Substitutions in a nanobody against dynein light chain roadblock

The starting design was a nanobody (VHH) modelled against dynein light chain roadblock from Cunninghamellaceae, with CDR2 and CDR3 supplying most of the interface. All structures and outcomes described here were computed, and none came from an assay.

Target sequence: MVSVSVEIEETIKRISGRKGVKGVIIMNHSGQTIRTTMEPERTKEYALQYSPLVKQSQSTVSALDEENDLTFLRIRTKKHEVMIAPNEEYVLLVIQNPAETVQS

Starting nanobody: QVQLVETGGGLVQPGGSLKLSCAASGSISSFVTVGWYRQAPGKQRELVATMRSSGRTYSEDSVKGRFTISRDNAKNTVYLQMNSLKPEDTAVYYCNALDLLSLFQEYWGQGTQVTVSS

A model of the two together, with the target as the first chain:
């Protein structure tokens, strides 16, 4: 029998070990942090900013098709990528540095 | 790298049933979504059914009530139970997954042929 907290711990462990991952945040749909691999202040900033964006993105998808829902959102910035996967119980955020650059 | 292999296709009479299997080379508990698509000759690939990691399912209207998506996490396998088959269900059926642990890579199987002869 696997509980939600065990699933969350396994998810963080597996994702955090991937090359290029700078941070993992798991929050509820109200933006309250459940788990994080990042500094507390950075976590608060990300949760504050991304929680309403996720809600709006979900609303936009369902407004266009009520039988559809948002499964995955990826935001690429000049410094990193934020990958967002909401489910019924929580929202997963993964902050990743894109693939290494070739210097030669 | 996740590999998906579909099996269970074949020839069946109208009104018959088939159960498709999609065996994954890794844990399916990390799939954000998994689903079945189909493509008939000369047509675009279309969604048939999906399942979220929570277990919540969706089926297109054309198959609702007749097809059921399910999974067995211990066997790393996703299923499509197809009942009351009609000739218009004839197609190649593909398994698809969006995998969290590969940082949201999308994977497709090779497909399995389902033929419903009238």
């Amino acid at each position: 029998m696997v509980s939600v907290s065990v699933e969350i711990e396994e998810t963080i462990k597996r994702i955090s070990g991937r090359k290029g991952v700078k941070g993992v945040i798991i929050m509820n749909h109200s933006g309250q942090t459940i788990r994080t691999t990042m500094e507390p202040e950075r976590t608060k900033e990300y949760a504050l900013q991304y929680s309403p964006l996720v809600k709006q993105s979900q609303s936009t998808v369902s407004a266009l098709d009520e039988e559809n829902d948002l499964t995955f959102l990826r935001i690429r910035t000049k410094k990193h990528e934020v990958m967002i996967a909401p489910n019924e119980e929580y929202v997963l955020l993964v902050i990743q540095n894109p693939a290494e650059t070739v210097q030669s | 790298q996740v590999q998906l292999v579909e099996t269970g296709g074949g020839l069946v009479q109208p009104g018959g049933s088939l159960k498709l299997s999609c065996a994954a080379s890794g844990s399916i508990s990390s799939f954000v979504t998994v689903g079945w698509y189909r493509q008939a000759p000369g047509k675009q690939r279309e969604l048939v059914a999906t399942m979220r990691s929570s277990g919540r399912t969706y089926s297109e209207d054309s198959v609702k009530g007749r097809f059921t998506i399910s999974r067995d996490n211990a066997k790393n396998t996703v299923y499509l139970q197809m009942n009351s088959l009609k000739p218009e269900d004839t197609a190649v059926y593909y398994c698809n997954a969006l995998d969290l642990l590969s940082l949201f890579q999308e994977y497709w199987g090779q497909g399995t042929q389902v033929t419903v002869s009238s």

Residues are numbered sequentially along each chain, not by an antibody scheme. In CDR3, Leu98 lay against target Phe72, Leu100 against target Ile15 and Leu92, and Leu101 against target Arg14. Binder Leu103 and Phe104 extended this largely hydrophobic patch across the target's helix and strands. CDR2 faced acidic loops, with Arg52 paired to target Asp69 and Arg56 to target Glu88. Framework Asp61 sat near the like charge of target Glu67.

Each variant was made from the template, meaning the best design so far, and replaced it only if predicted to bind better.

The first variant had leucine in place of Arg52 and arginine in place of Ser54. Besides its salt bridge, Arg52 had touched target Thr71 and hydrogen-bonded to the backbone of target Pro86, while Ser54 had bonded to target Glu88. The variant showed reduced predicted binding. No reliable pose emerged, so the loss of Arg52's contacts was only a possible cause.

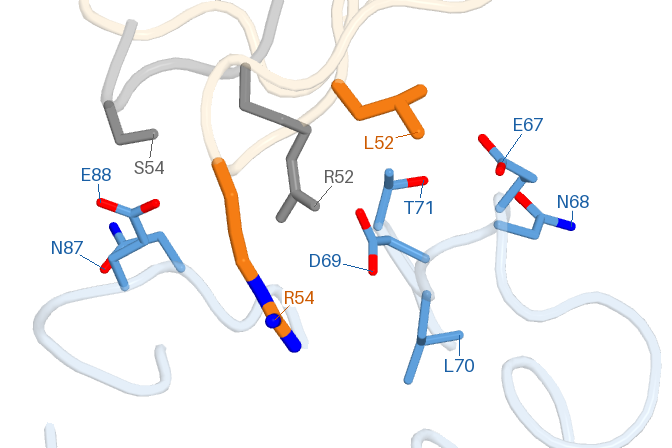
Leucine in place of Arg52 and arginine in place of Ser54 near target Asp69, Thr71 and Glu88, with old side chains gray, new ones orange and target residues blue. Here and below, any dashes link polar atoms that lie close in one sampled model; a bond that most other predictions lack is treated as absent in the text.

Threonine went in place of Ser54, the hydrogen-bond partner of target Glu88. With it included, the binder was expected to track the template closely. Thr54 rested on target Asn87 instead, perhaps trading one modest contact for another.

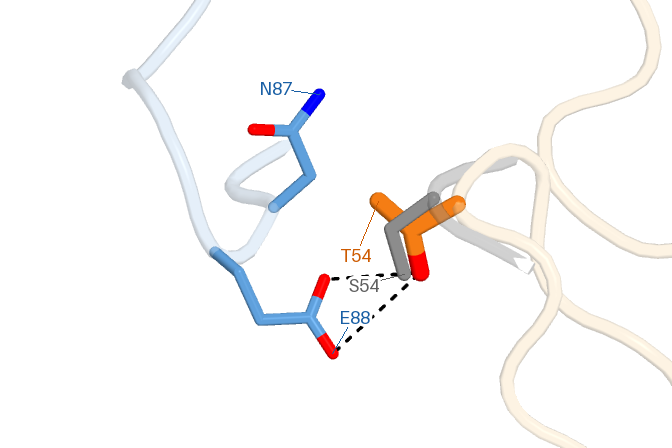
Threonine in place of Ser54, beside target Asn87 and Glu88.

Leucine went in place of CDR1's Thr33, which had rested on target Thr71. The complex was predicted to form less readily. It could not be modelled with confidence, leaving crowding by the larger side chain as a guess.

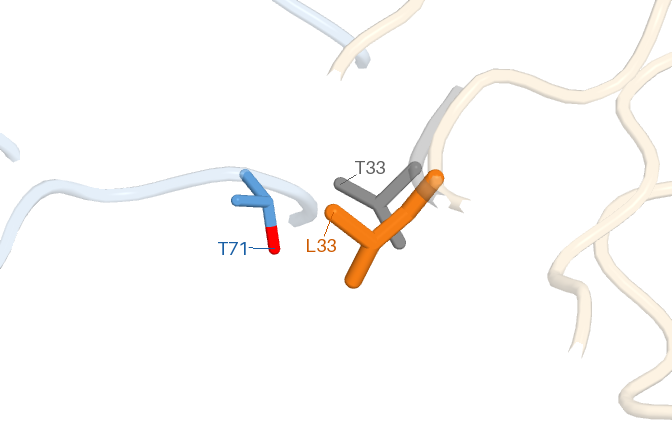
Leucine in place of Thr33, beside target Thr71.

Isoleucine went in place of Ser53, which had grazed target Asn87. This variant showed reduced computed binding. Ile53 found no lasting contact, and its branched bulk may have suited the CDR2 loop poorly.

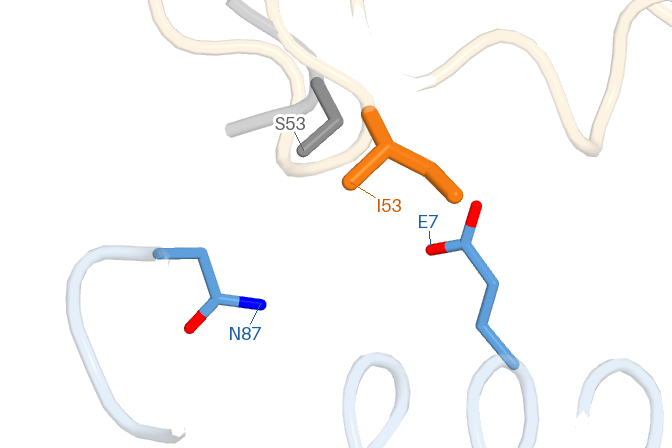
Isoleucine in place of Ser53, near target Glu7 and Asn87.

Aspartate went in place of Leu101, which had lain against target Arg14 and made a backbone hydrogen bond to target Arg18. With aspartate included, the binder was predicted to outbind the template. Asp101 still leaned on Arg14 and now formed a salt bridge with it, while binder Leu103 gained contact with target Ile15. An acid probably suited this basic stretch of helix better than a hydrocarbon. The variant became the template.

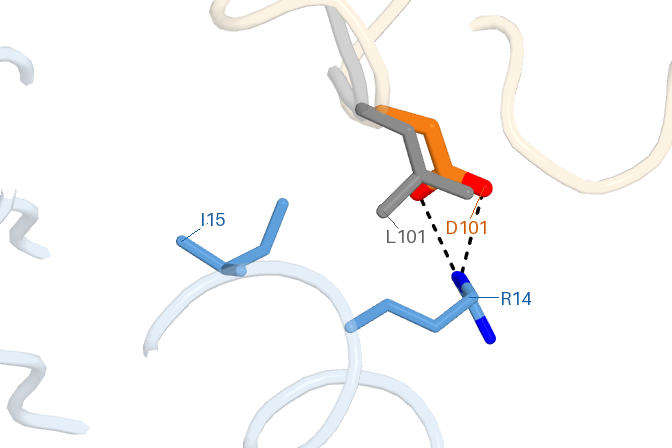
Aspartate in place of Leu101, beside target Arg14 and Ile15.

Next came methionine in place of Ser27, which had no stable target contact, and lysine in place of Ser54, which now only brushed target Glu88. The complex was predicted to form more readily. Lys54 formed salt bridges with target Glu7 and Glu89, Met27 stayed unengaged, and binder Thr33 left target Thr71. Lysine's reach into the acidic patch was the likelier cause, though it was not tested alone. Both substitutions were carried forward.

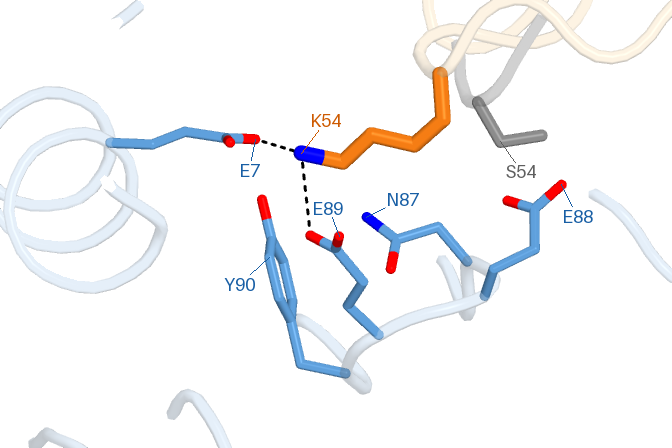
Lysine in place of Ser54, near target Glu7, Glu88 and Glu89.

Glutamate in place of Tyr58 was paired with methionine in place of Phe104. Tyr58 had skimmed target Glu67, while Phe104 had covered target Phe72, Met83, Ala85 and Val94 and made a backbone hydrogen bond to target Arg74. The variant showed greatly reduced predicted binding. Glu58 sat near target Asp69, Met104 lost the Val94 and Arg74 contacts, and binder Arg52 and Arg56 lost contacts too. Charge repulsion and removal of the aromatic ring could both have contributed.

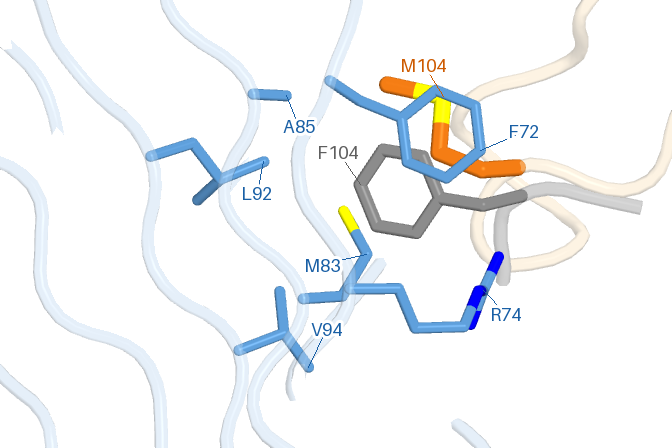
Methionine in place of Phe104, among target Phe72, Met83, Ala85 and Val94.

Tryptophan went in place of Tyr58, at the edge of target Glu67, and glutamate in place of Gln105, which had no lasting partner. With both included, the binder was expected to outbind the template. Trp58 hydrogen-bonded to Glu67, and binder Asp61 no longer sat close to that acid. Binder Arg52 gained a bond to the backbone of target Leu70 and binder Lys54 reached target Asn87, although binder Phe104 left target Val94. Glu105 made no stable contact, so the indole's hydrogen bond seemed the more direct explanation, but neither substitution was isolated. Both entered the template.

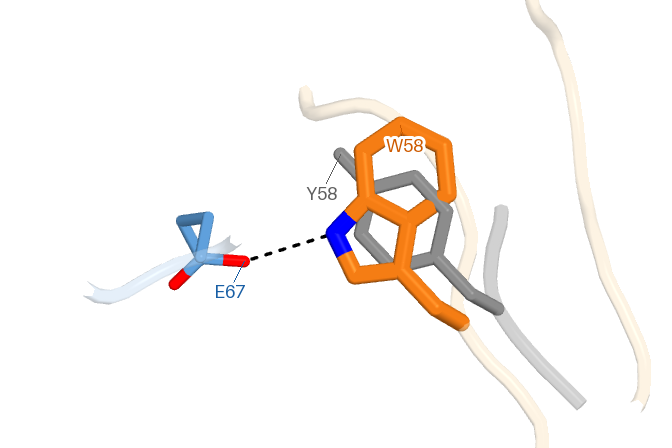
Tryptophan in place of Tyr58, beside target Glu67.

Leucine in place of Asp101 came with tryptophan in place of Phe104. Asp101 had paired with target Arg14, and Phe104 had covered target Phe72, Met83 and Ala85. The complex was predicted to form far less readily. Trp104 additionally reached target Leu92 and Val94, but the Arg14 salt bridge vanished and binder Leu103 left target Val21. CDR2 also lost its contacts with target Leu70 and Asn87. The larger ring may have shifted the binder, compounding the loss of charge.

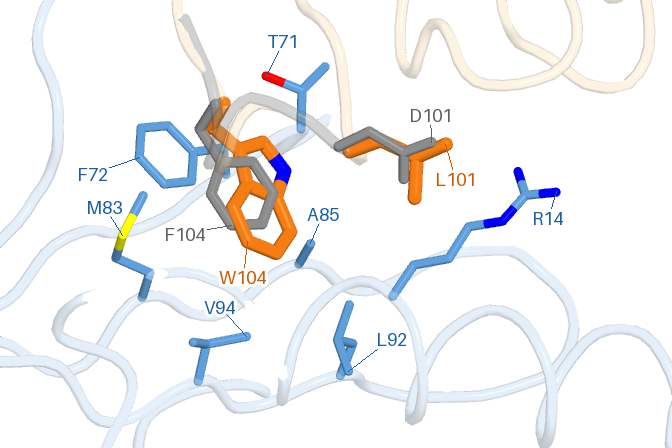
Tryptophan in place of Phe104 and leucine in place of Asp101, near target Arg14, Phe72, Met83 and Leu92.

Glycine went in place of Lys54, which had bridged target Glu7 and Glu89, and leucine in place of Asp101, the partner of target Arg14. The variant showed reduced modelled binding. Gly54 held no contact, and Leu101 merely rested on Arg14. Losing salt bridges in both loops was the likely cost.

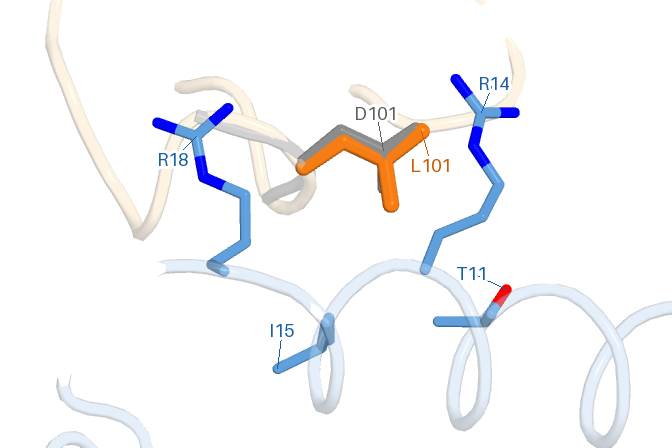
Leucine in place of Asp101, near target Arg14, Ile15 and Arg18.

Threonine went in place of Arg52 and lysine in place of Arg56. Arg52 had engaged target Asp69, Thr71 and the backbones of Leu70 and Pro86, while Arg56 had bridged target Asp69 and Glu88. With this pair included, the binder was predicted to fall far short of the template. Thr52 only grazed Thr71, and Lys56 kept Asp69 alone. Arginine's broad guanidinium group probably linked partners that these replacements could not span.

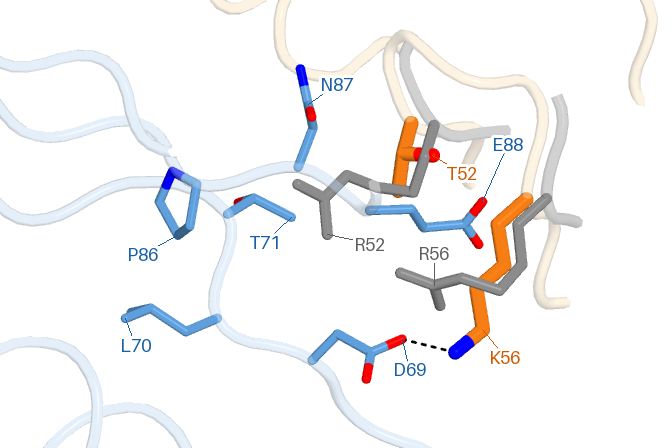
Threonine in place of Arg52 and lysine in place of Arg56, near target Asp69, Thr71 and Glu88.

Glycine went in place of Ser53, which had lightly touched target Asn87. The complex was expected to form less readily. Gly53 had no stable partner and binder Lys54 slipped off Asn87, though binder Thr33 regained target Thr71. Since isoleucine had also fared worse, serine may have supported the loop by being small without being too flexible.

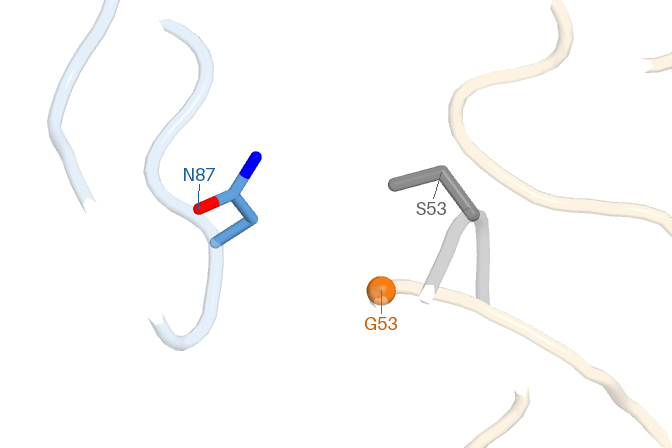
Glycine in place of Ser53, beside target Asn87.

Lysine went in place of Arg52, which had held target Asp69 and nearby backbone, and serine in place of Lys54, the partner of target Glu7 and Glu89. The variant showed reduced predicted binding. Lys52 kept the salt bridge but not the backbone bonds, and Ser54 scarcely reached target Glu88. Charge alone apparently could not reproduce arginine's contacts, although either substitution might explain the decline.

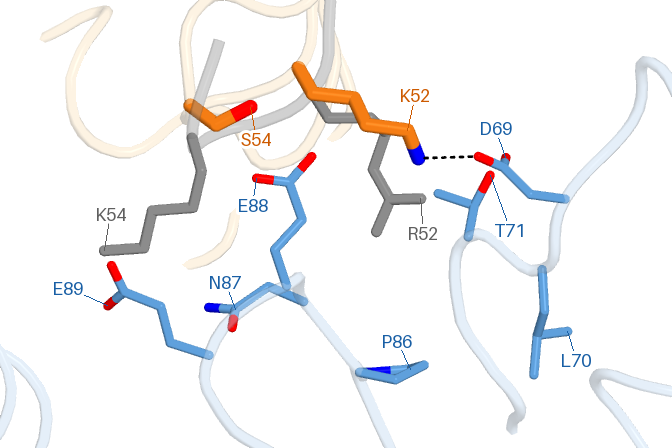
Lysine in place of Arg52 and serine in place of Lys54, near target Asp69, Pro86 and Glu89.

Asparagine went in place of Asp101, the partner of target Arg14, and valine in place of Leu103, which had nestled against target Ile15, Arg18 and Val21. With both included, the binder was expected to underperform the template by a wide margin. No dependable pose was obtained, so lost charge and shorter hydrophobic reach remained conjectures.

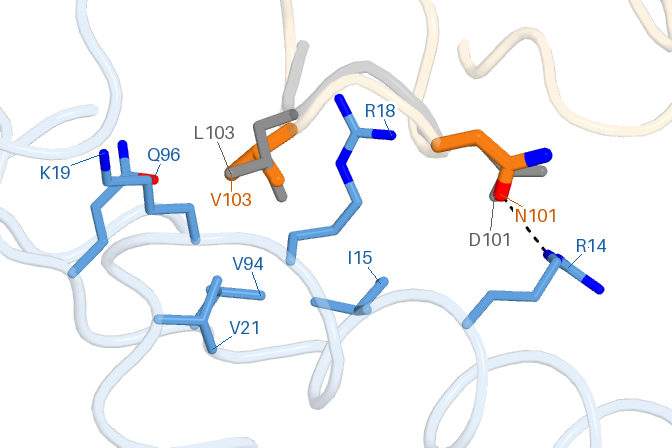
Valine in place of Leu103 and asparagine in place of Asp101, near target Arg14, Ile15, Arg18 and Val21.

Leucine went in place of Ser53, which had grazed target Asn87, and proline in place of Asp101, which had engaged target Arg14 and Arg18. The complex was predicted to form far less readily. Its geometry was too uncertain to show why, though proline removes the charge and constrains the backbone, and leucine again put bulk at position 53.

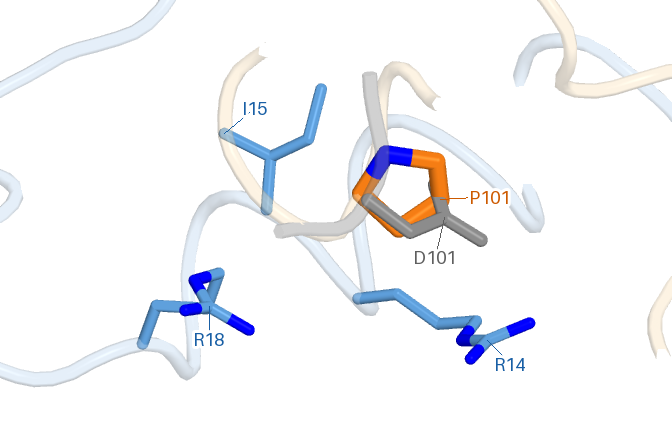
Proline in place of Asp101, near target Arg14, Ile15 and Arg18.

Valine alone went in place of Arg52, which had contacted target Asp69, Leu70, Thr71 and Pro86. The variant showed sharply reduced computed binding. Val52 only brushed Thr71, and a new salt bridge from binder Lys64 to target Glu67 did not compensate. This isolated the importance of Arg52, probably owed to its combined reach, charge and hydrogen bonding.

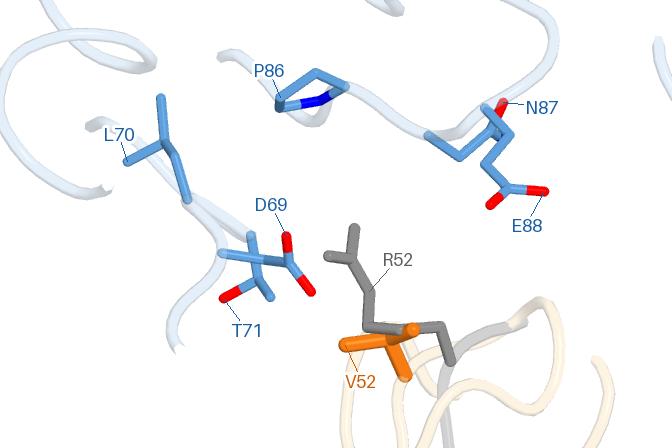
Valine in place of Arg52, near target Asp69, Leu70, Thr71 and Pro86.

Methionine went in place of Lys54, the partner of target Glu7 and Glu89, and isoleucine in place of Leu98, which had lain on target Phe72. With these included, the binder was predicted to underperform the template. Met54 still touched target Asn87 and Glu89 but made no salt bridges. Ile98 kept Phe72, while binder Leu103 left target Ile15. The missing charge was a plausible cause, though an effect of isoleucine could not be excluded.

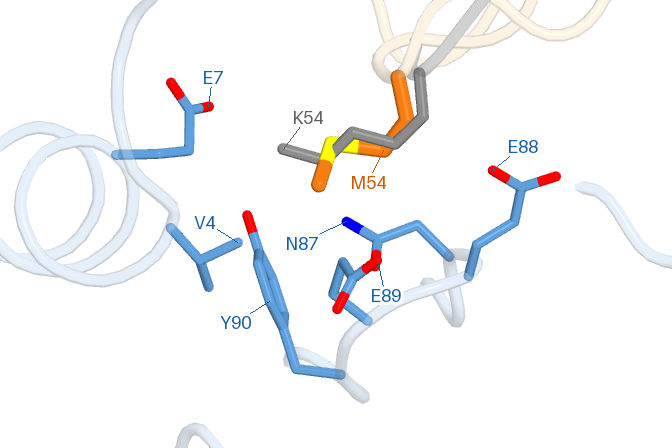
Methionine in place of Lys54, near target Glu7, Asn87 and Glu89.

Isoleucine in place of Leu98 was then combined with lysine in place of Leu103. Leu98 had touched target Phe72, and Leu103 had touched target Ile15, Arg18 and Val21. The complex was expected to form much less readily. No trustworthy pose resulted, but lysine may have been ill suited to a partly hydrophobic site beside an arginine.

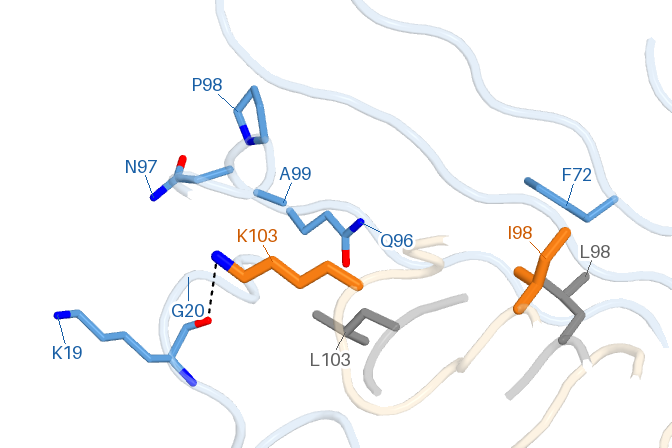
Lysine in place of Leu103 and isoleucine in place of Leu98, near target Lys19, Phe72 and Gln96.

Isoleucine went in place of Leu100, which had rested against target Ile15 and Leu92. The variant showed essentially unchanged predicted binding and was not kept. Ile100 held the same partners, while binder Phe104 gained target Val94 and binder Leu103 lost target Ile15. The site seemed to accept either isomer.

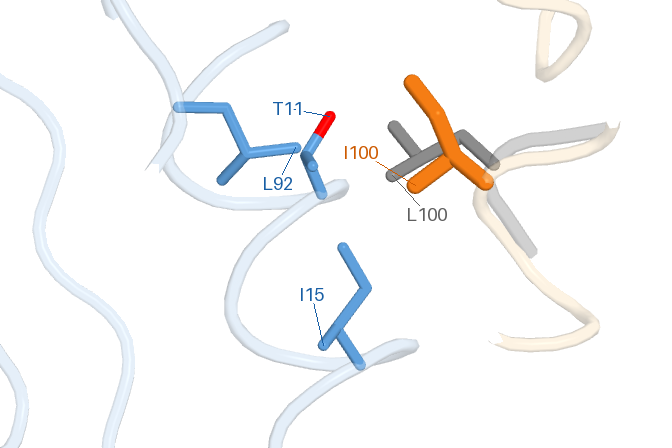
Isoleucine in place of Leu100, near target Thr11, Ile15 and Leu92.

The best design overall carried methionine in place of Ser27, lysine in place of Ser54, tryptophan in place of Tyr58, aspartate in place of Leu101 and glutamate in place of Gln105. It was predicted to bind far better than the starting design, with a confidently modelled interface.

Final nanobody: QVQLVETGGGLVQPGGSLKLSCAASGMISSFVTVGWYRQAPGKQRELVATMRSKGRTWSEDSVKGRFTISRDNAKNTVYLQMNSLKPEDTAVYYCNALDLDSLFEEYWGQGTQVTVSS

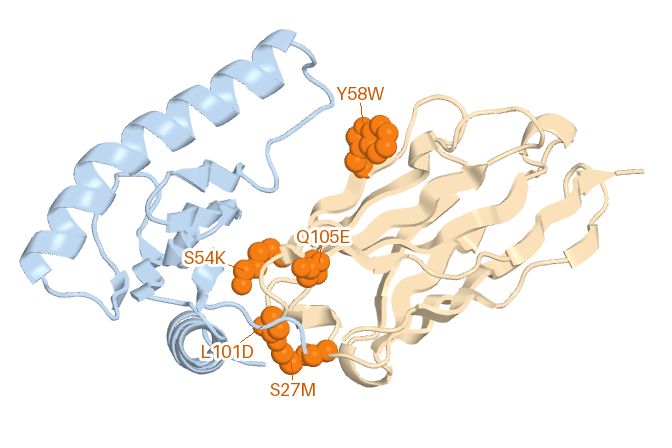
The final complex, with the target pale blue, the binder pale orange and side chains that differ from the start as orange spheres.

The predictions favored a basic CDR2 against the target's acidic surface. Binder Arg52 had the clearest support, pairing with target Asp69 and bonding to nearby backbone. Binder Lys54 reached target Glu7 and Glu89, binder Arg56 spanned target Asp69 and Glu88, and binder Trp58 bonded to target Glu67, although the evidence for these came from paired substitutions. In CDR3, the predictions favored aspartate at 101, opposite target Arg14, amid hydrophobic side chains: leucine at 98 and 103, leucine or isoleucine at 100, and phenylalanine at 104. Binder Met27 and Glu105 had no evident interface role.

The predictions disfavored replacing binder Arg52, putting leucine at 33, and exchanging the serine at 53 for glycine or a bulky residue. Combinations that removed the charge at 54 or 101, placed an acid at 58, or altered 103 or 104 also fared worse. Matching each patch of the target in charge and size appeared to matter more than simply touching more of it.